Q: What is the target?

A: It is GACE_1992, an archaeal protein of the UPF0147 family, and the binder is a nanobody. Every structure and binding effect discussed here is computed rather than measured.

Q: Here is the target sequence: MNEVLETLDRIIHDDSVPRNVRKTAGEIKEDLLAGGDISLKAASAISILEDLSADPNLPMHVRTMIWNLVSNLERLTVQ

And here is the starting nanobody: EVQLVESGGGLVQPGGSLRLSCAASGFHFRYFSMSWVRQAPGKGLEWVAVISTDSDEIDYVDSVKGRFTISRDNAKKSLYLQMNSLRAEDTAVYYCARIFEFSLEAPISDDIVRGQGTLVTVSS

This is the structural model for those sequences.
Amino acid sequence: MNEVLETLDRIIHDDSVPRNVRKTAGEIKEDLLAGGDISLKAASAISILEDLSADPNLPMHVRTMIWNLVSNLERLTVQ
Amino acid sequence: EVQLVESGGGLVQPGGSLRLSCAASGFHFRYFSMSWVRQAPGKGLEWVAVISTDSDEIDYVDSVKGRFTISRDNAKKSLYLQMNSLRAEDTAVYYCARIFEFSLEAPISDDIVRGQGTLVTVSS
């Protein structure tokens, strides 16, 4: 959890990251902090992030940041 | 299977109005900024308008400001362009496009995710 939140904060505050990606990271962070079924929330976040990372127009450094975030989120989906 | 399907184009007289619609499917529409781009006969793609994911940022190219309004409905996965006071130079195929960069100055990529387009003809 803490590693995921730290990664989300880095994305949210990085002006080199497209605005929609930064907003998405903020919404994922709020969703995770609201509690509830964390495994389900992480799986939903992964699905959204995979759509973003699949676009050929996404800058490479942002794709790498998203893949690192997805890797951390996958740990939250295992029970 | 990302799909963007534009509609609402047609023939209209100068000074007239049209409303374009775009139906999106196959992706999480709400999390992408969107744009209308157009291609006039014999010309390249040009930006028309951009809208952020939650509509809190909107911008237009100078030639359409005050005449065109971009909007979106995330619940319906739809993008719209209200076109008023149409001019002959607005004649083009209009495309609904999915974007990352919120900029009207960047070159439009040939790989931009867009639909098949809808033709708008403004002629007397």

Where do they meet?

A: The site spans the target's helical stretches R19 to E27 and S47 to L52, along with loop residues P18 and D55 to L58. Numbering is sequential along each chain, with no antibody scheme.

Q: Is binding preserved, improved or reduced following Y31→Q in the binder's CDR1?

A: Reduced, in the prediction. Tyrosine rests against target T24 and I48. Glutamine keeps the I48 contact and a backbone hydrogen bond to target N20, and adds hydrogen bonds to T24 and E27. These apparently cannot make up for the ring, so Y31 stays.

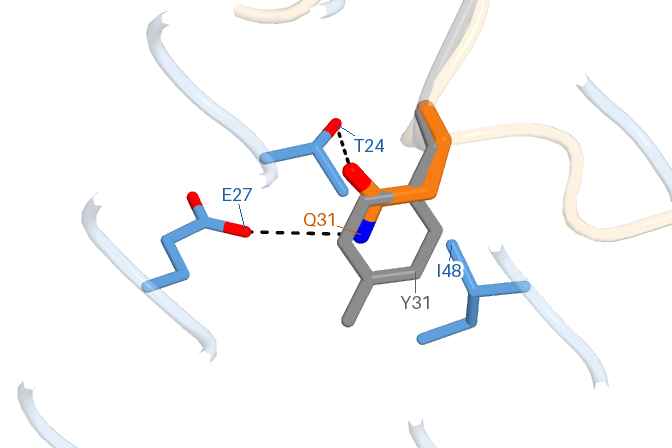
Y31→Q beside target T24, E27 and I48, with the old side chain gray, the new one orange and target residues blue. Throughout, dashed lines are the polar contacts of just the one model drawn; the text follows the consensus of the predictions, so the two can differ.

Q: Suppose F100→L were present in CDR3. Would the nanobody become a poorer binder?

A: No, it is predicted to be about as good. Phenylalanine touches target P18, V21, L52, D55, N57 and L58. Leucine gives up V21, L52 and N57 but reaches N20, so a smaller hydrophobic group may suffice. With no gain, F100 stays.

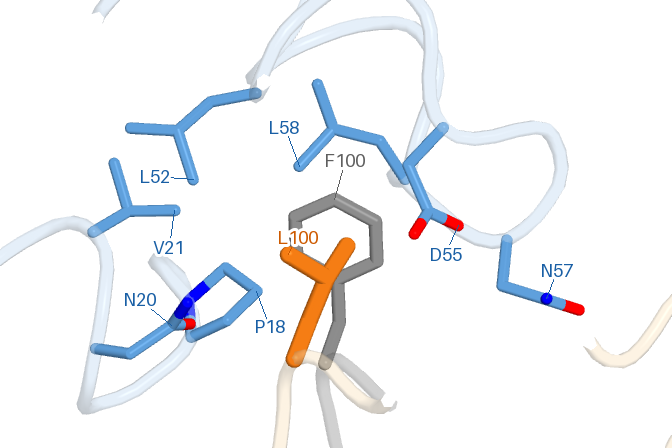
F100→L among target P18, N20, V21, L52, D55, N57 and L58.

Q: I'm deciding whether to order the D111→N variant, in CDR3. Does it bind better or worse than the best design so far?

A: Better; predicted binding improves. Both residues make a backbone hydrogen bond to target N57, so the contacts don't explain it. Removing a negative charge near the loop carrying target D55 may help. N111 is carried forward.

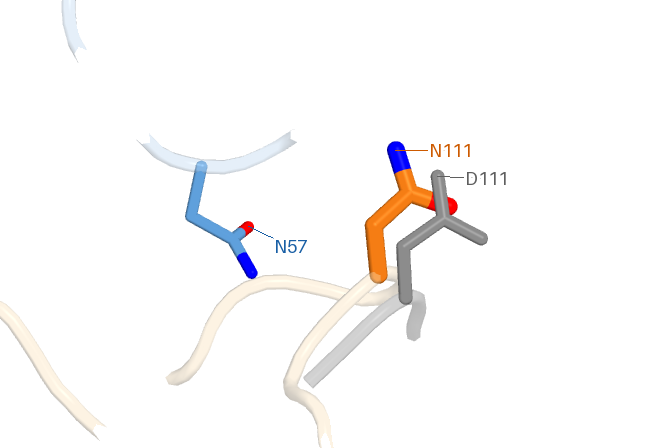
D111→N beside target N57.

Q: Could you help me understand how F100→W affects recognition of the target?

A: Predicted recognition suffers greatly. Tryptophan keeps phenylalanine's contacts and adds a hydrogen bond to target D55, but binder S109 loses its hydrogen bond to N57. The larger ring may push CDR3 out of position. F100 stays.

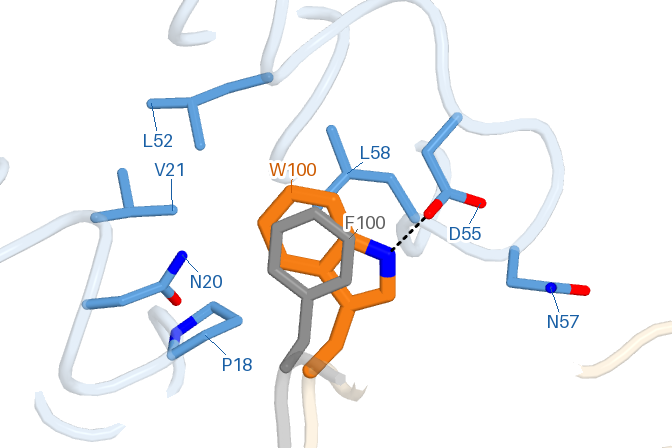
F100→W among target P18, N20, V21, L52, D55, N57 and L58.

Q: Is binding preserved, improved or reduced following F32→R in CDR1 together with F100→Y?

A: Greatly reduced, as modelled. Binder F32 normally lies against target D51 and L52, but this variant cannot be placed reliably, so its contacts are unknown. Added charge or polarity could disturb hydrophobic packing, though neither substitution can be singled out. Both are dropped.

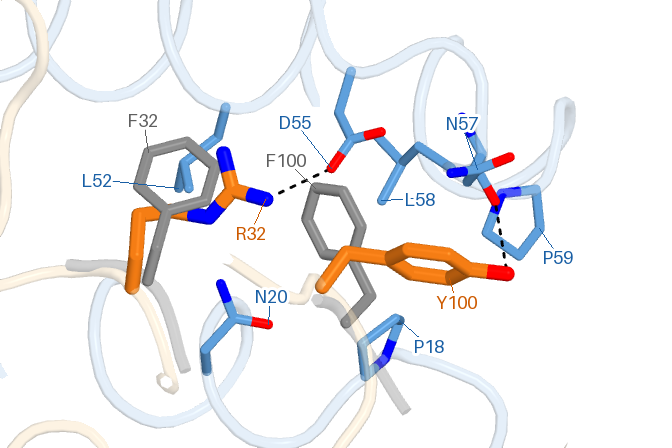
F32→R and F100→Y with target P18, N20, L52, D55, N57, L58 and P59.

Q: Suppose H28→K in CDR1 and E57→Y in CDR2 were present. Would binding be poorer?

A: No, it is expected to stay about the same. Like histidine, lysine hydrogen-bonds to target S47 and lies along I48 and D51, though the side-chain bond to D51 goes. Tyrosine only grazes target R19, giving up glutamate's salt bridge, while binder R98 gains packing against D55. The lost bonds seem dispensable or compensated. Neither substitution is kept.

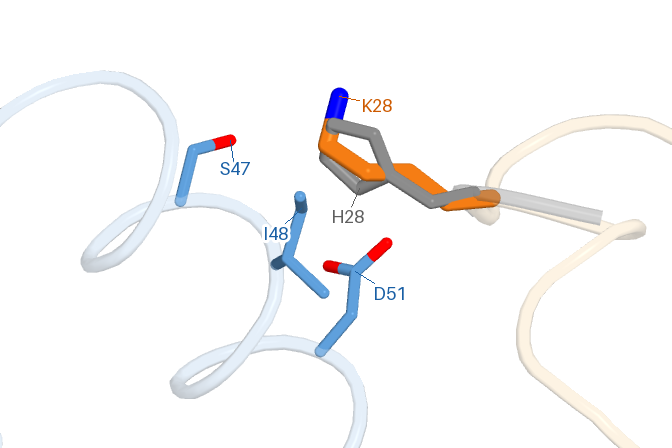
H28→K beside target S47, I48 and D51.

Q: I'm considering the variant with Y31→P and F32→H. Does it bind better or worse than the best design so far?

A: Much worse; predicted binding drops sharply. Proline loses tyrosine's contact with target T24, and histidine keeps L52 but loses D51. Binder H28 also loses its side-chain hydrogen bond to D51. CDR1 probably fits less closely, with either substitution potentially responsible. Both are dropped.

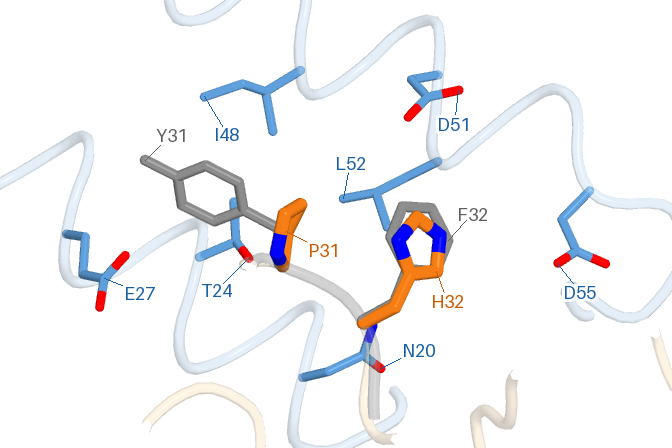
Y31→P and F32→H with target N20, T24, E27, I48, D51, L52 and D55.

Q: I wonder what Y31→M does to recognition.

A: Recognition suffers greatly in the prediction. No dependable bound arrangement emerges, so there are no new contacts to compare. A flexible chain may be a poor replacement for a flat ring against target T24 and I48. Y31 stays.

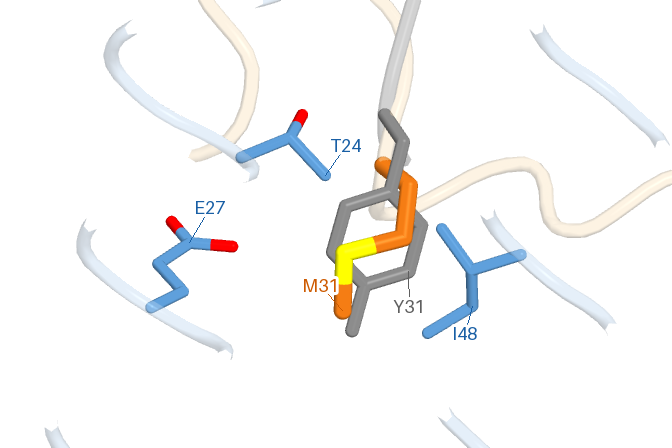
Y31→M with target T24, E27 and I48.

Q: Is binding preserved, improved or reduced following S33→D in CDR1 and E105→S in CDR3?

A: Improved, as computed. S33 only brushes target N20, while aspartate brushes both N20 and R19, whose positive charge may attract it. Binder T53 loses its N20 contact, and position 105 has no stable contact before or after. Neither substitution can be credited alone, and both are carried forward.

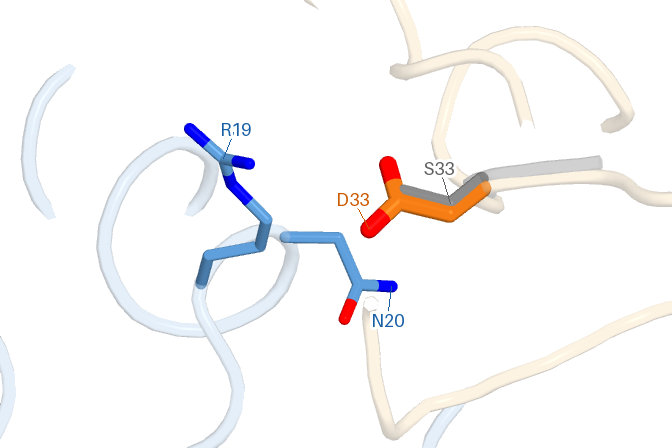
S33→D beside target R19 and N20.

Q: Suppose Y31→M came with F102→Y in CDR3. Would this be a poorer binder?

A: Yes, a far poorer one is predicted. Methionine here retains tyrosine's contacts with target N20, T24 and I48, and either ring at 102 leans on target R19, so the contacts offer no explanation. Methionine's earlier result makes it the likelier cause, but Y102 could contribute. Neither is kept.

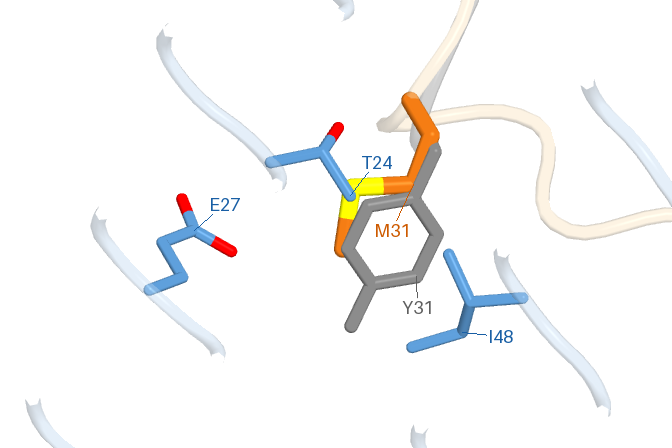
Y31→M beside target T24, E27 and I48.

Q: I'm weighing an order for D33→H with N111→D. Does that bind better or worse than the best design so far?

A: Far worse, by prediction. Yet histidine gains packing and a hydrogen bond to the backbone of target N20, while D111 keeps the N57 bond and touches P56. Charge may matter more: the pair removes an acid near target R19 and restores one whose replacement helped earlier. D33 and N111 stay.

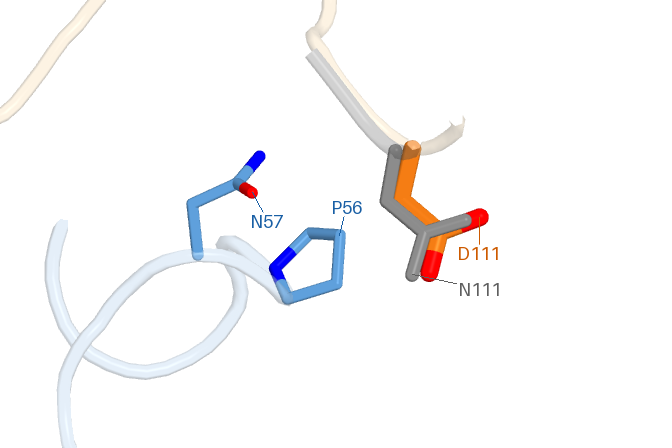
N111→D beside target P56 and N57.

Q: Could you explain the effect of F100→G on recognition?

A: Modelled recognition suffers severely. Without a side chain, phenylalanine's broad packing shrinks to glancing contact with target P18 and D55. The salt bridge from binder R98 to D55 and the backbone bond from binder N111 to N57 also vanish, suggesting that filling this space supports neighbouring contacts. F100 stays.

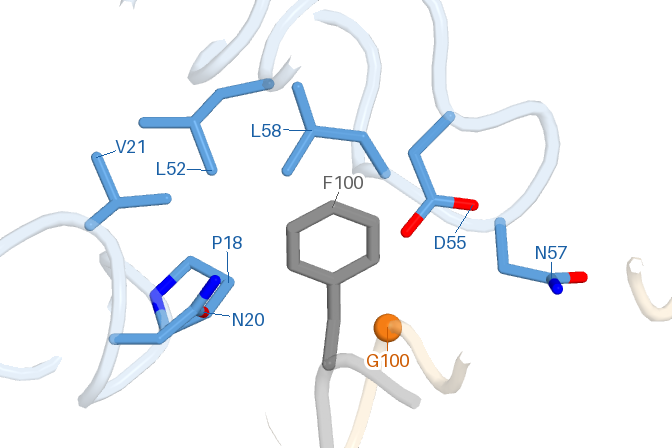
F100→G among target P18, N20, V21, L52, D55, N57 and L58.

Q: Is binding preserved, improved or reduced following Y31→R?

A: Greatly reduced, in the prediction. Arginine keeps tyrosine's contacts and adds a salt bridge to target E27, so the contacts alone don't explain the drop. As with glutamine and methionine, the missing aromatic shape is a plausible reason. Y31 stays.

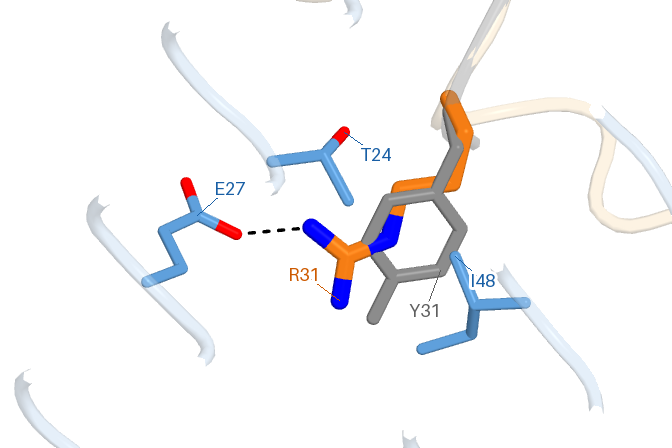
Y31→R beside target T24, E27 and I48.

Q: Suppose H28→M were present. Would the nanobody become a poorer binder?

A: Yes, a poorer one, as modelled. Methionine preserves the packing and the backbone bond to target D51, but loses the side-chain hydrogen bonds to S47 and D51. Since the lysine variant kept the S47 bond and held level, a hydrogen-bonding side chain seems useful here. H28 stays.

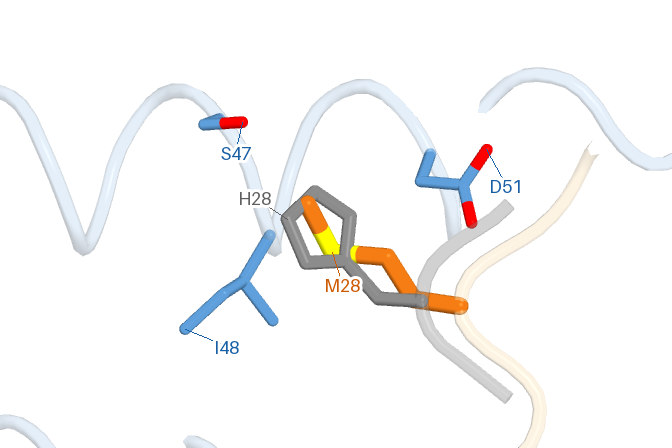
H28→M beside target S47, I48 and D51.

Q: I'm deciding about R98→K in CDR3. Does it bind better or worse than the best design so far?

A: Much worse; computed binding drops steeply. Both residues form a salt bridge with target D55, so charge alone seems insufficient. Arginine's flat guanidinium group may meet the carboxylate with better geometry. R98 stays.

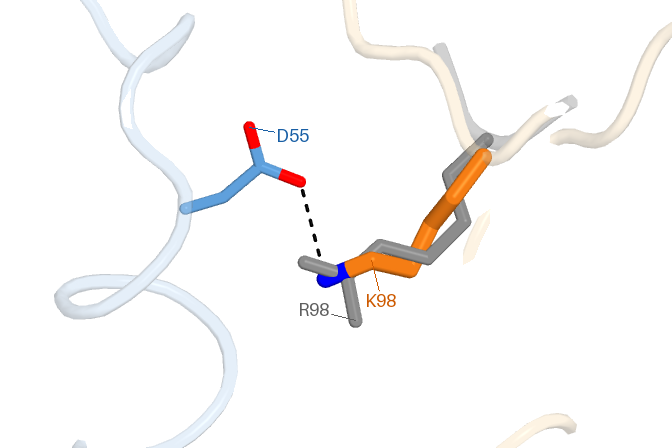
R98→K beside target D55.

Q: I wonder how F102→L affects recognition.

A: Predicted recognition improves. Phenylalanine rests against target R19, whereas leucine hardly reaches it, and binder V113 gains contact with target P56. The smaller side chain may let CDR3 settle more comfortably. L102 is carried forward.

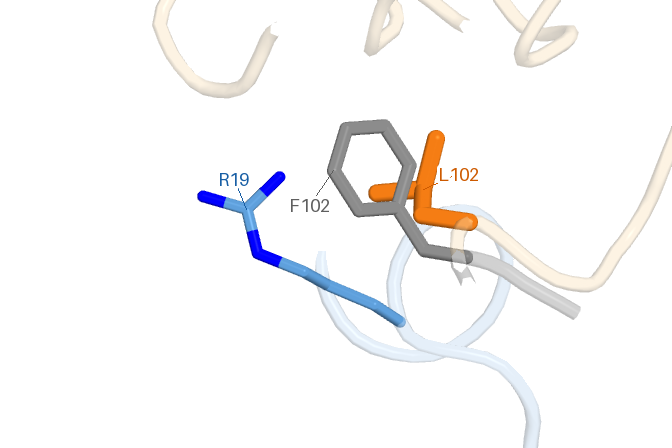
F102→L beside target R19.

Q: Is binding preserved, improved or reduced following F100→M?

A: Preserved, according to the prediction. Methionine holds on to target P18, D55, N57 and L58 while losing N20, V21 and L52. Like leucine, it seems to supply enough hydrophobic bulk, but brings no gain, so F100 stays.

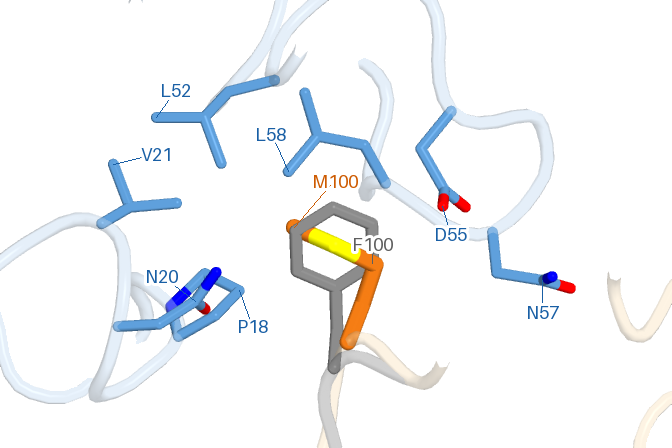
F100→M among target P18, N20, V21, L52, D55, N57 and L58.

Q: Which design is best overall?

A: The one carrying S33→D, F102→L, E105→S and D111→N. It is predicted to bind far better than the starting nanobody, with a confidently modelled interface. Its sequence is: EVQLVESGGGLVQPGGSLRLSCAASGFHFRYFDMSWVRQAPGKGLEWVAVISTDSDEIDYVDSVKGRFTISRDNAKKSLYLQMNSLRAEDTAVYYCARIFELSLSAPISDNIVRGQGTLVTVSS

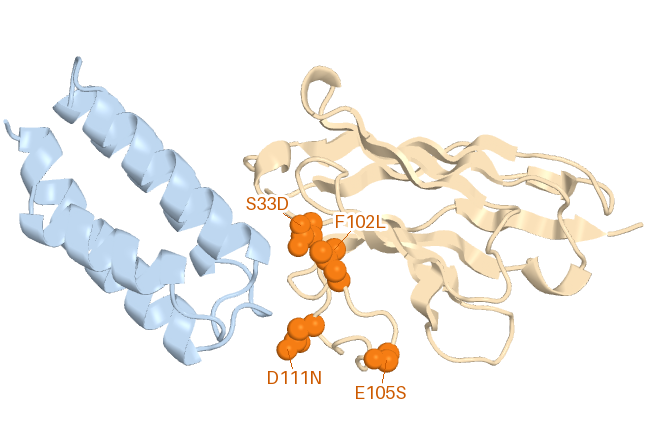
The final complex, with the target pale blue, the binder pale orange and side chains that differ from the start as orange spheres.

Q: What does this target want from a binder?

A: The predictions favor tyrosine at binder position 31, against target T24 and I48, and arginine at 98, paired with target D55. At 100 they favor a medium-sized hydrophobic side chain, whether phenylalanine, leucine or methionine, against target P18 and L58. Position 28 appears to need a hydrogen-bonding group for target S47.

Around these, binder F32 covers target D51 and L52, binder R30 pairs with E27, and binder D54, D56 and E57 face the basic R19 and K23, though no variant isolates their contributions. The predictions also favor asparagine over aspartate at 111, leucine over phenylalanine at 102, and D33 together with S105.

They argue against glycine or tryptophan at 100, lysine at 98, methionine at 28, and trading the ring at 31 for an extra hydrogen bond or salt bridge. The predicted gains come from keeping the central packing intact while adjusting charge and bulk around it.